# Reshaping a Nanobody Surface Against an SH3b Domain

## The starting design and how it sits

The target is an SH3b domain-containing protein from Paracoccaceae, and the binder is a nanobody, a single-domain antibody fragment. Everything said here about structure and binding was computed from models; none of it has been measured in the laboratory. Residues are numbered sequentially along each chain, so the nanobody numbers do not follow an antibody numbering scheme.

Target sequence: MRPHFAALLALMIATGCSAGSGAVVKGAGPDDLLKLREGPGLDRKIIIGLPDGTRLTRQNCVTTNGKVWCKVFLTDKPGVSGYVSADYLAHR

Starting nanobody sequence: QVQLVESGGALVQPGGSLRLSCAASGFDIGRYYLRWYRQAPGKEREWVAGMLGLINKTSYEDSVKGRFTISRDDARNTVYLQMNSLKPEDTAVYYCNVFVGGIYWGQGTQVTVSS

Structure prediction before any mutation:
Amino acid sequence: MRPHFAALLALMIATGCSAGSGAVVKGAGPDDLLKLREGPGLDRKIIIGLPDGTRLTRQNCVTTNGKVWCKVFLTDKPGVSGYVSADYLAHR
Amino acid sequence: QVQLVESGGALVQPGGSLRLSCAASGFDIGRYYLRWYRQAPGKEREWVAGMLGLINKTSYEDSVKGRFTISRDDARNTVYLQMNSLKPEDTAVYYCNVFVGGIYWGQGTQVTVSS
Repeated sequence: MRPHFAALLALMIATGCSAGSGAVVKGAGPDDLLKLREGPGLDRKIIIGLPDGTRLTRQNCVTTNGKVWCKVFLTDKPGVSGYVSADYLAHR
Repeated sequence: QVQLVESGGALVQPGGSLRLSCAASGFDIGRYYLRWYRQAPGKEREWVAGMLGLINKTSYEDSVKGRFTISRDDARNTVYLQMNSLKPEDTAVYYCNVFVGGIYWGQGTQVTVSS
């Protein structure tokens, strides 16, 4: 395993003490939605589409087929969770 | 089968009010993001308002904030756009749309604001 993967995992563990997990959907635009999926990947089933400004709590992220996917839940409805492309997440 | 049917468009005087309806079938409006768009003659279709029913999140385009209100009736599976203080600039065909595995549009309803 390369040191950068271990450093990334260790960094996430180290920064987990601050619990900085707040995120918001950004960059989808008014005509598009960030897809919340059952797993990481464009081939995974879409649960729901989320508009810009939706508040999410971000958990761990993984890389699948060259894209970063983060597990999230809706901050205002935590029972709704899934994976989203990290490209459309901003810090809150 | 997902379907959206807009209604309630009419000719109204400036300063007047109008309520549009978007009757939905084939999905629960309480779970999905539904949007209102409008298209004036010779212009591009533009987003007006949206509601993510799952968390009751509403959003409005700046020019309609404070004048337009999106709401819903879950029992009738219908979303409304209450339009107050109407201006000639609000003249357009109004459409609703939803994402449920794909994007679906209604047929539109004409709103005309004229003296």

In the modeled complex, all three binder loops and part of the framework met the target. In CDR1, Tyr33 lay against target Leu33 and Pro51, while the Arg35 side chain hydrogen-bonded to the backbone of target Pro30. Framework Tyr37 hydrogen-bonded to that same backbone and to target Asp31, and framework Trp47 rested on Pro30.

CDR2 covered another stretch of the target. Leu52 met Pro51, Leu54 met Lys77 and Val80, Ile55 met Asp76, and Lys57 met Gly53 and Thr54. From CDR3, Phe99 contacted target Leu33, Lys35 and Ile46. Each candidate below was built on the running best, which at first was this design.

## R35K, I55K and F99Q

The first candidate carried three substitutions: R35K in CDR1, I55K in CDR2 and F99Q in CDR3. It scored below the running best, which was kept. Before the change, Arg35 hydrogen-bonded to the Pro30 backbone, Ile55 touched Asp76, and Phe99 covered Leu33, Lys35 and Ile46. The model could not place the new side chains reliably, so their contacts are unknown. A likely contributor is the exchange of aromatic Phe99 for a smaller, polar glutamine beside Leu33 and Ile46, though the three effects cannot be separated.

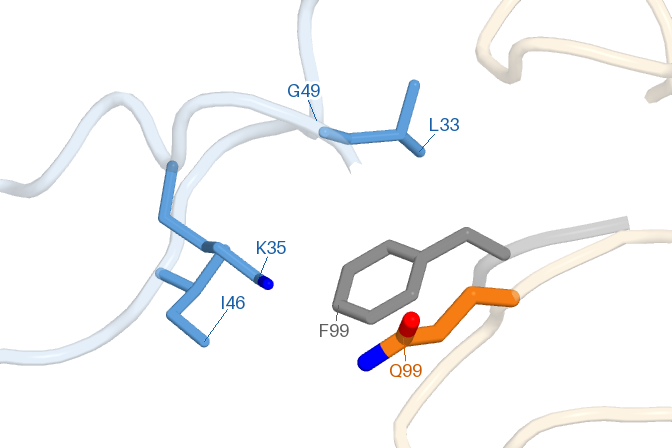
F99Q in the binder, laid onto the earlier design's pose, with target Leu33, Lys35, Ile46 and Gly49; the old side chain is gray, the new one orange and the target residues blue. In every panel, a dashed line is a polar contact in that particular model; a bond that most other predictions lack is treated as absent in the text.

## R31E, R35K and L54F

The next candidate combined R31E and R35K in CDR1 with L54F in CDR2. It was predicted to weaken binding, and the running best stood. Arg31 had only grazed target Ile48, whereas Arg35 held the Pro30 backbone and Leu54 lay on Lys77 and Val80. No trustworthy placement emerged for the replacements. Lysine keeps the positive charge of arginine but offers fewer hydrogen-bonding groups, which may have cost the contact with Pro30; the bulkier Phe54 could equally have been at fault.

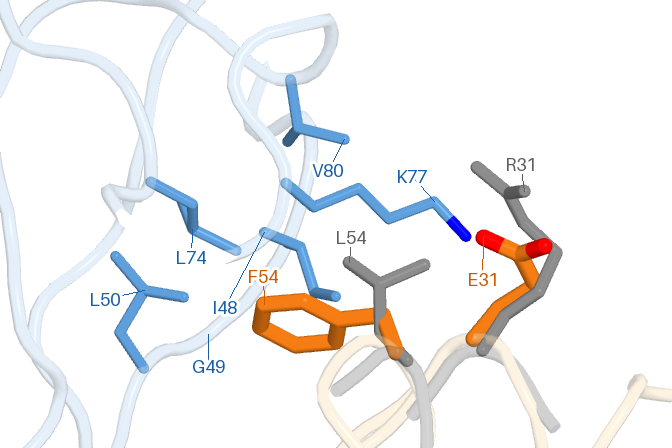
L54F and R31E in the binder, laid onto the earlier design's pose, with target Ile48, Gly49, Leu50, Leu74, Lys77 and Val80.

## R31M and Y33I

Here two CDR1 substitutions, R31M and Y33I, were made together. Predicted affinity was lower than that of the running best, so neither was carried forward. Arg31 made only marginal contact with Ile48, but Tyr33 was an established neighbor of target Leu33 and Pro51. The new contacts could not be modeled with confidence. Isoleucine is greasy enough for this surface but lacks tyrosine's aromatic ring, a plausible reason for the loss.

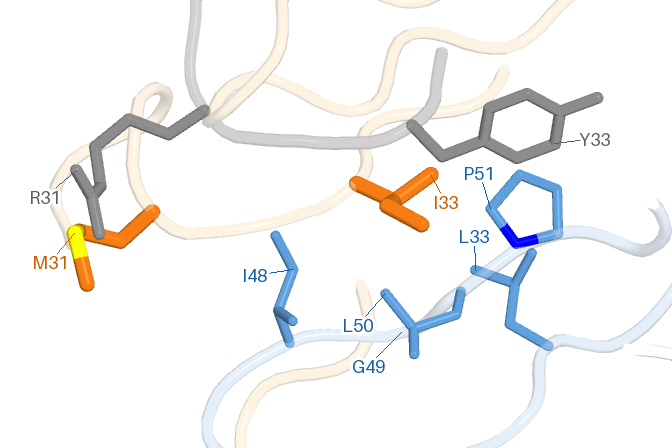
Y33I and R31M in the binder, near target Leu33, Ile48, Gly49, Leu50 and Pro51.

## I29V and L54I

This candidate paired I29V in CDR1 with L54I in CDR2. It scored above the running best and replaced it. Residue 29 had no steady contact with the target before or after. At position 54, isoleucine kept leucine's contacts with target Lys77 and Val80. The two side chains are equal in size and differ only in where they branch, so a slightly better fit is possible, but the contact list does not show one, and the gain cannot be assigned to either substitution.

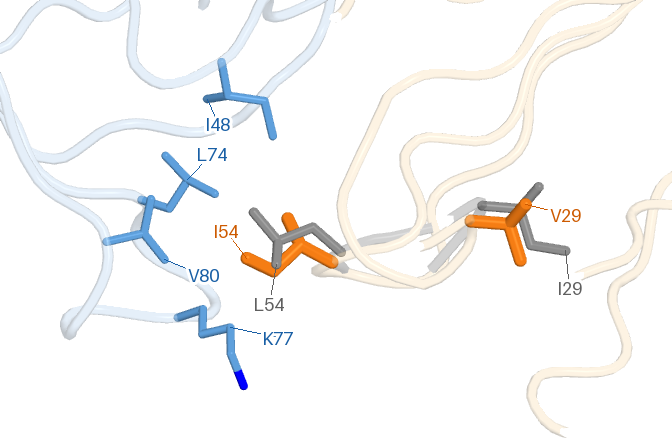
L54I and I29V in the binder, with target Ile48, Leu74, Lys77 and Val80.

## R31F and R35N

Two CDR1 arginines were replaced in this candidate, through R31F and R35N. It scored far below the running best, which was left unchanged. Arg31 had brushed Ile48, while Arg35 supplied the hydrogen bond to the Pro30 backbone. Neither new side chain could be placed reliably. Asparagine is polar but much shorter than arginine and uncharged, so it may not have reached the same partner; the contribution of Phe31 remains unresolved.

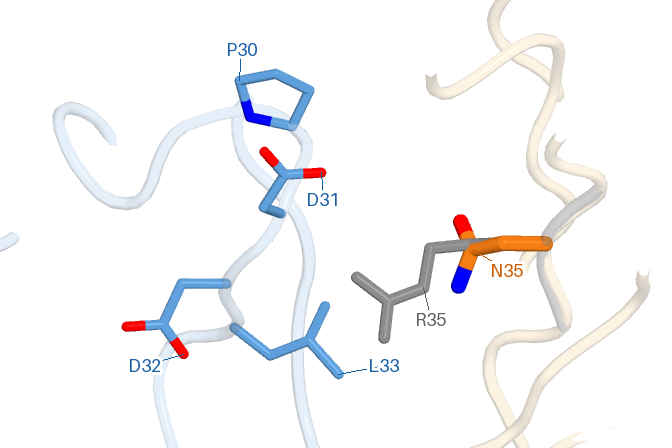
R35N in the binder, laid onto the earlier design's pose, with target Pro30, Asp31, Asp32 and Leu33.

## I55V, K57L and G101D

Three substitutions came together: I55V and K57L in CDR2, and G101D in CDR3. The candidate was predicted to boost binding and became the running best. Val55 kept the contact with target Asp76 and added one with Leu74. Position 57, where lysine had been touching Gly53, now held a leucine that met both Gly53 and Thr54. Residue 101 made no steady contact in either version. The nonpolar leucine may suit this patch better than a charged lysine, but no variant separated the three changes.

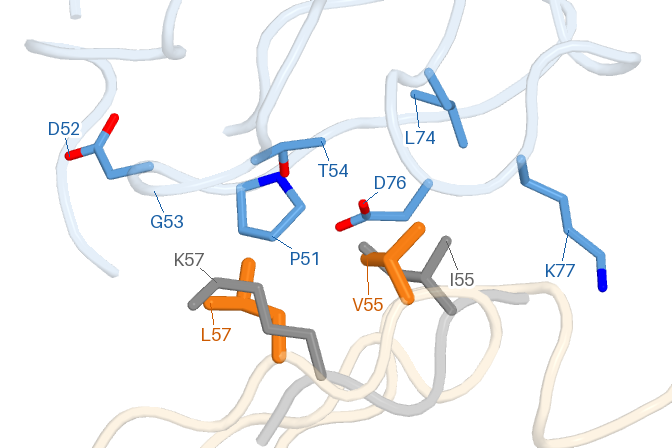
K57L and I55V in the binder, with target Pro51, Asp52, Gly53, Thr54, Leu74, Asp76 and Lys77.

## R31I and N56D

This candidate joined R31I in CDR1 to N56D in CDR2. Its predicted affinity was higher, and both substitutions were carried forward. Ile31 still made only slight contact with target Ile48, as Arg31 had, and residue 56 had no steady target contact in either form. Elsewhere, framework Tyr37 gained a hydrogen bond to the Pro30 backbone. A nonpolar side chain may sit more comfortably near Ile48 than a charged one, though the direct contacts at the two changed positions do not account for the gain.

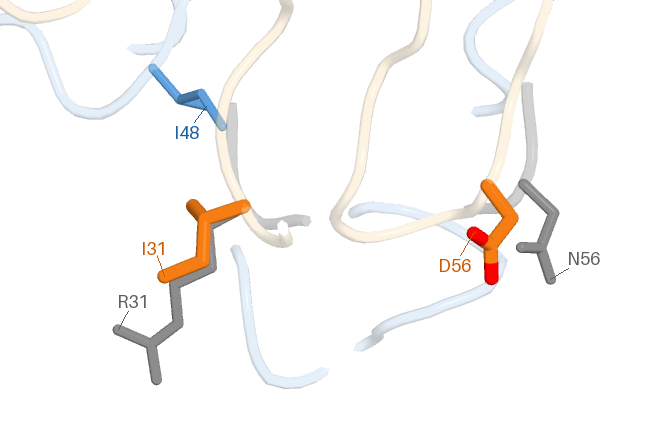
R31I and N56D in the binder, with target Ile48.

## I31H and Y33F

Both substitutions in this candidate, I31H and Y33F, were in CDR1. It was predicted to diminish binding greatly, and the running best remained in place. Yet the modeled contacts hardly moved: His31 grazed Ile48 just as Ile31 had, and Phe33 still lay against target Leu33 and Pro51. Phenylalanine keeps tyrosine's ring but loses its polar hydroxyl, and histidine is more polar than isoleucine. Either difference might matter, but the contacts do not explain so large a drop.

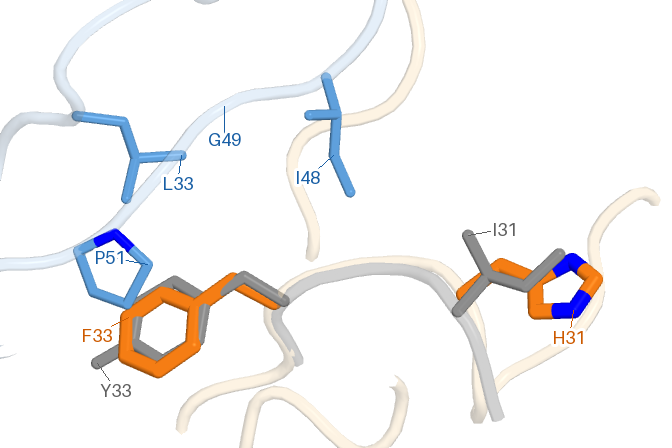
Y33F and I31H in the binder, with target Leu33, Ile48, Gly49 and Pro51.

## Y32W, Y33F and L52F

Y32W and Y33F in CDR1 were combined with L52F in CDR2. The result scored below the running best and was set aside. Trp32 retained the contact with Ile48, and Phe33 retained those with Leu33 and Pro51. Phe52 kept Pro51 and Thr54 while adding Ile48 and Leu50, but Leu57 lost its contact with Thr54. The larger ring at position 52 may have crowded its neighbor; in any case, more contacts did not mean stronger predicted binding.

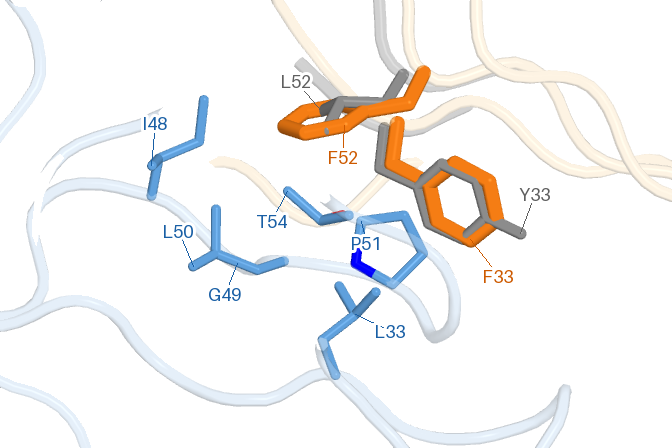
L52F and Y33F in the binder, with target Leu33, Ile48, Gly49, Leu50, Pro51 and Thr54.

## Y32V and R35W

This pair of CDR1 substitutions was Y32V and R35W. Predicted affinity was far lower, and the running best was retained. Tyr32 had rested firmly on target Ile48, whereas the smaller Val32 made only a faint contact. Arg35 had hydrogen-bonded to the Pro30 backbone, and Trp35 made no steady contact with the target at all. The loss of both interactions offers a reasonable explanation, although their shares are unknown.

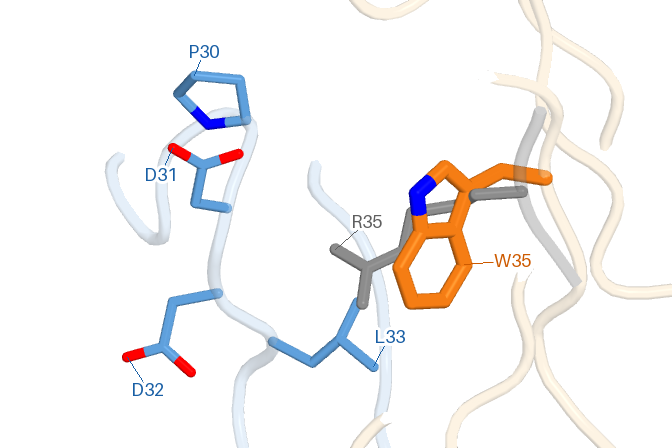
R35W in the binder, with target Pro30, Asp31, Asp32 and Leu33.

## Y33S and L52N

Here Y33S in CDR1 was joined by L52N in CDR2. The candidate scored far below the running best and was not adopted. Tyr33 had covered target Leu33 and Pro51, and Leu52 had met Pro51 and Thr54. The model gave no dependable contacts for either replacement. Both new side chains are small and polar, so they probably offered too little nonpolar surface to Leu33 and Pro51.

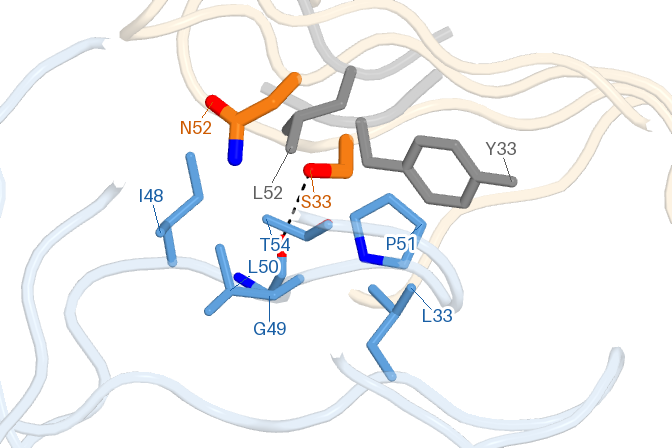
L52N and Y33S in the binder, with target Leu33, Ile48, Gly49, Leu50, Pro51 and Thr54.

## I31Y and L57F

I31Y in CDR1 and L57F in CDR2 each introduced an aromatic ring. Together they were predicted to weaken binding, and the running best held. Tyr31 made fuller contact with target Ile48 than Ile31 had. Phe57 stayed on Gly53 and picked up Pro51, but gave up Thr54. The bulk of phenylalanine may fit less well than leucine beside Gly53 and Thr54, though the gain at position 31 shows that the contacts alone leave the outcome only partly explained.

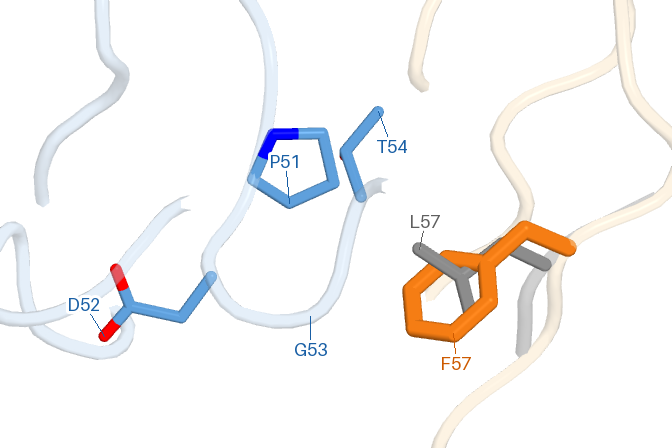
L57F in the binder, with target Pro51, Asp52, Gly53 and Thr54.

## Y32F, I54M and V55R

This candidate held Y32F in CDR1 with I54M and V55R in CDR2. It scored far below the running best, which went forward unaltered. In that design, Tyr32 touched target Ile48, Ile54 touched Lys77, and Val55 touched Asp76. None of the three new side chains had a reliable modeled position. Arginine's charge might have been expected to suit Asp76, but any such attraction did not rescue the combination, and the data do not show which change did the harm.

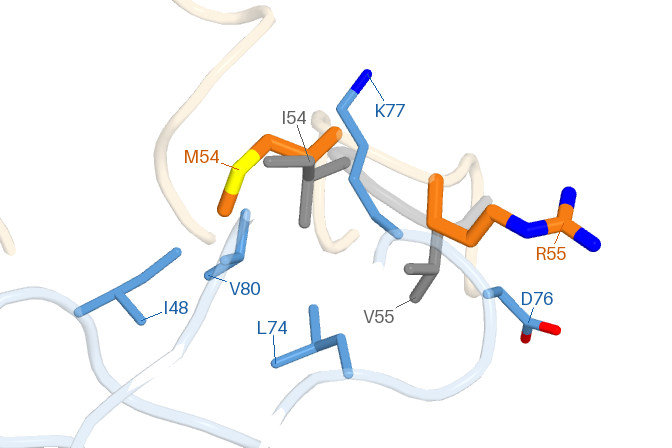
I54M and V55R in the binder, with target Ile48, Leu74, Asp76, Lys77 and Val80.

## I31P, I54L and L57I

Three nonpolar residues were exchanged for other nonpolar residues: I31P in CDR1, and I54L and L57I in CDR2. Predicted affinity fell far below that of the running best, so the set was dropped. Ile31 had grazed Ile48, Ile54 had touched Lys77, and Leu57 had met Gly53 and Thr54; the replacements could not be placed with confidence. Proline restricts the backbone, which may have disturbed CDR1, but no single substitution can be blamed.

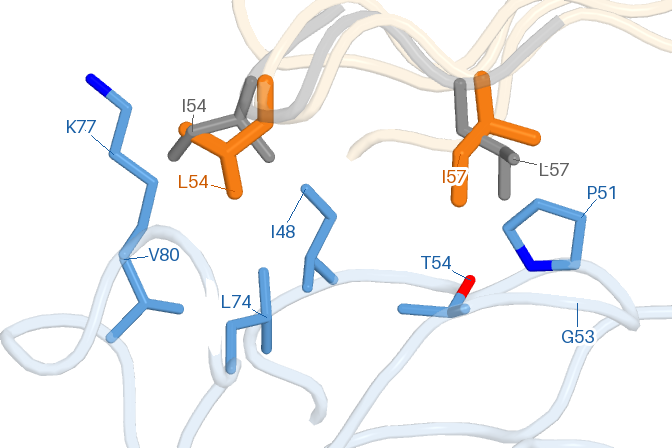
I54L and L57I in the binder, with target Ile48, Pro51, Gly53, Thr54, Leu74, Lys77 and Val80.

## L52V and V55Y

Both substitutions, L52V and V55Y, fell in CDR2. The candidate was predicted to weaken binding by a wide margin, and the running best was kept. Leu52 had contacted target Pro51 and Thr54, and Val55 had contacted Asp76. Dependable new contacts were lacking at both positions. One side chain became smaller and the other much larger, so a poorer fit is likely, but its source is not isolated.

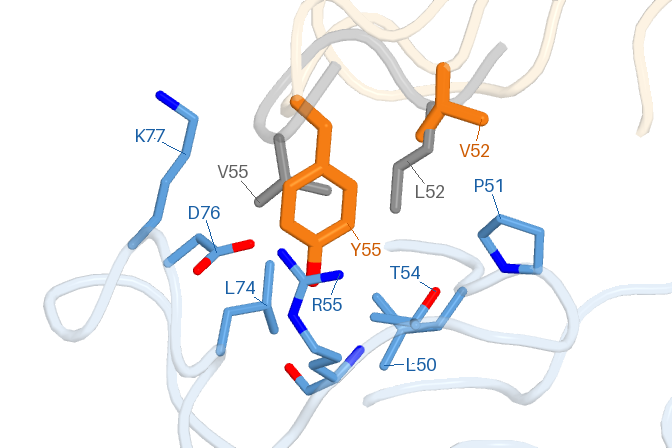
V55Y and L52V in the binder, with target Leu50, Pro51, Thr54, Arg55, Leu74, Asp76 and Lys77.

## Y32E and F99R

This candidate placed a charge in each of two loops, with Y32E in CDR1 and F99R in CDR3. It scored far below the running best and was rejected. Tyr32 had lain on target Ile48, and Phe99 had covered Leu33, Lys35 and Ile46. Neither charged side chain was placed reliably. Charge is poorly matched to the nonpolar Ile48, Leu33 and Ile46, and Arg99 would also face the like charge of target Lys35.

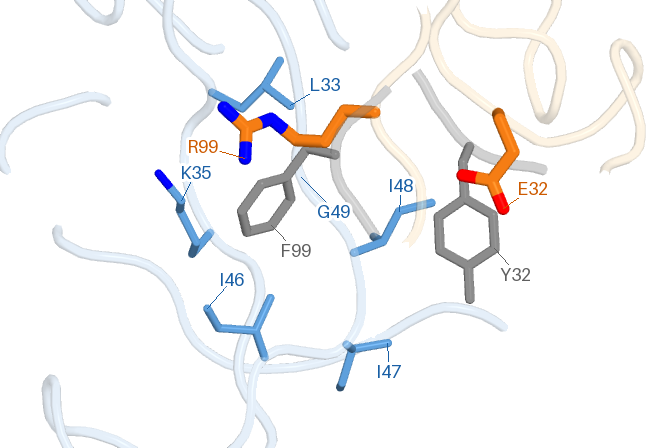
F99R and Y32E in the binder, with target Leu33, Lys35, Ile46, Ile47, Ile48 and Gly49.

## The final design

The overall best was the candidate that introduced R31I and N56D, on top of I29V, L54I, I55V, K57L and G101D. It scored far above the starting design, and its predicted interface was modeled with confidence.

Final nanobody sequence: QVQLVESGGALVQPGGSLRLSCAASGFDVGIYYLRWYRQAPGKEREWVAGMLGIVDLTSYEDSVKGRFTISRDDARNTVYLQMNSLKPEDTAVYYCNVFVDGIYWGQGTQVTVSS

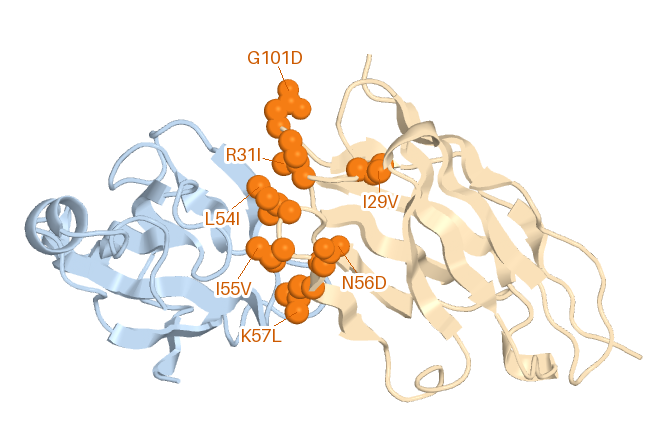
The whole final complex, with the target pale blue, the binder pale orange and the side chains that differ from the start shown as orange spheres.

## What this target wants from a binder

The predictions favor an interface that is mostly nonpolar, anchored by a few polar contacts. In CDR1, they favor tyrosine at 32 and 33, facing target Ile48 and the Leu33 and Pro51 pair. Every replacement tried there scored lower, even close aromatic ones, but always alongside other changes. Arginine is favored at 35, where it hydrogen-bonds to the Pro30 backbone; lysine, asparagine and tryptophan all came in losing combinations. Framework Tyr37 and Trp47 also contact Pro30, but neither was varied.

In CDR2, the favored side chains are nonpolar and of moderate size: leucine at 52, isoleucine at 54, valine at 55 and leucine at 57. Larger aromatics at any of these positions accompanied weaker predicted binding, as did lysine or arginine at 55, despite the nearby Asp76. In CDR3, phenylalanine at 99 suits target Leu33, Lys35 and Ile46 better than the polar glutamine or charged arginine tried there.

Isoleucine is the favored choice at 31, though its contact is slight and its benefit was never separated from N56D. The value of I29V, N56D and G101D, which have no steady target contact, is likewise unresolved. The predictions advise against placing polar or charged groups on the nonpolar patches, and against adding bulk merely to collect contacts.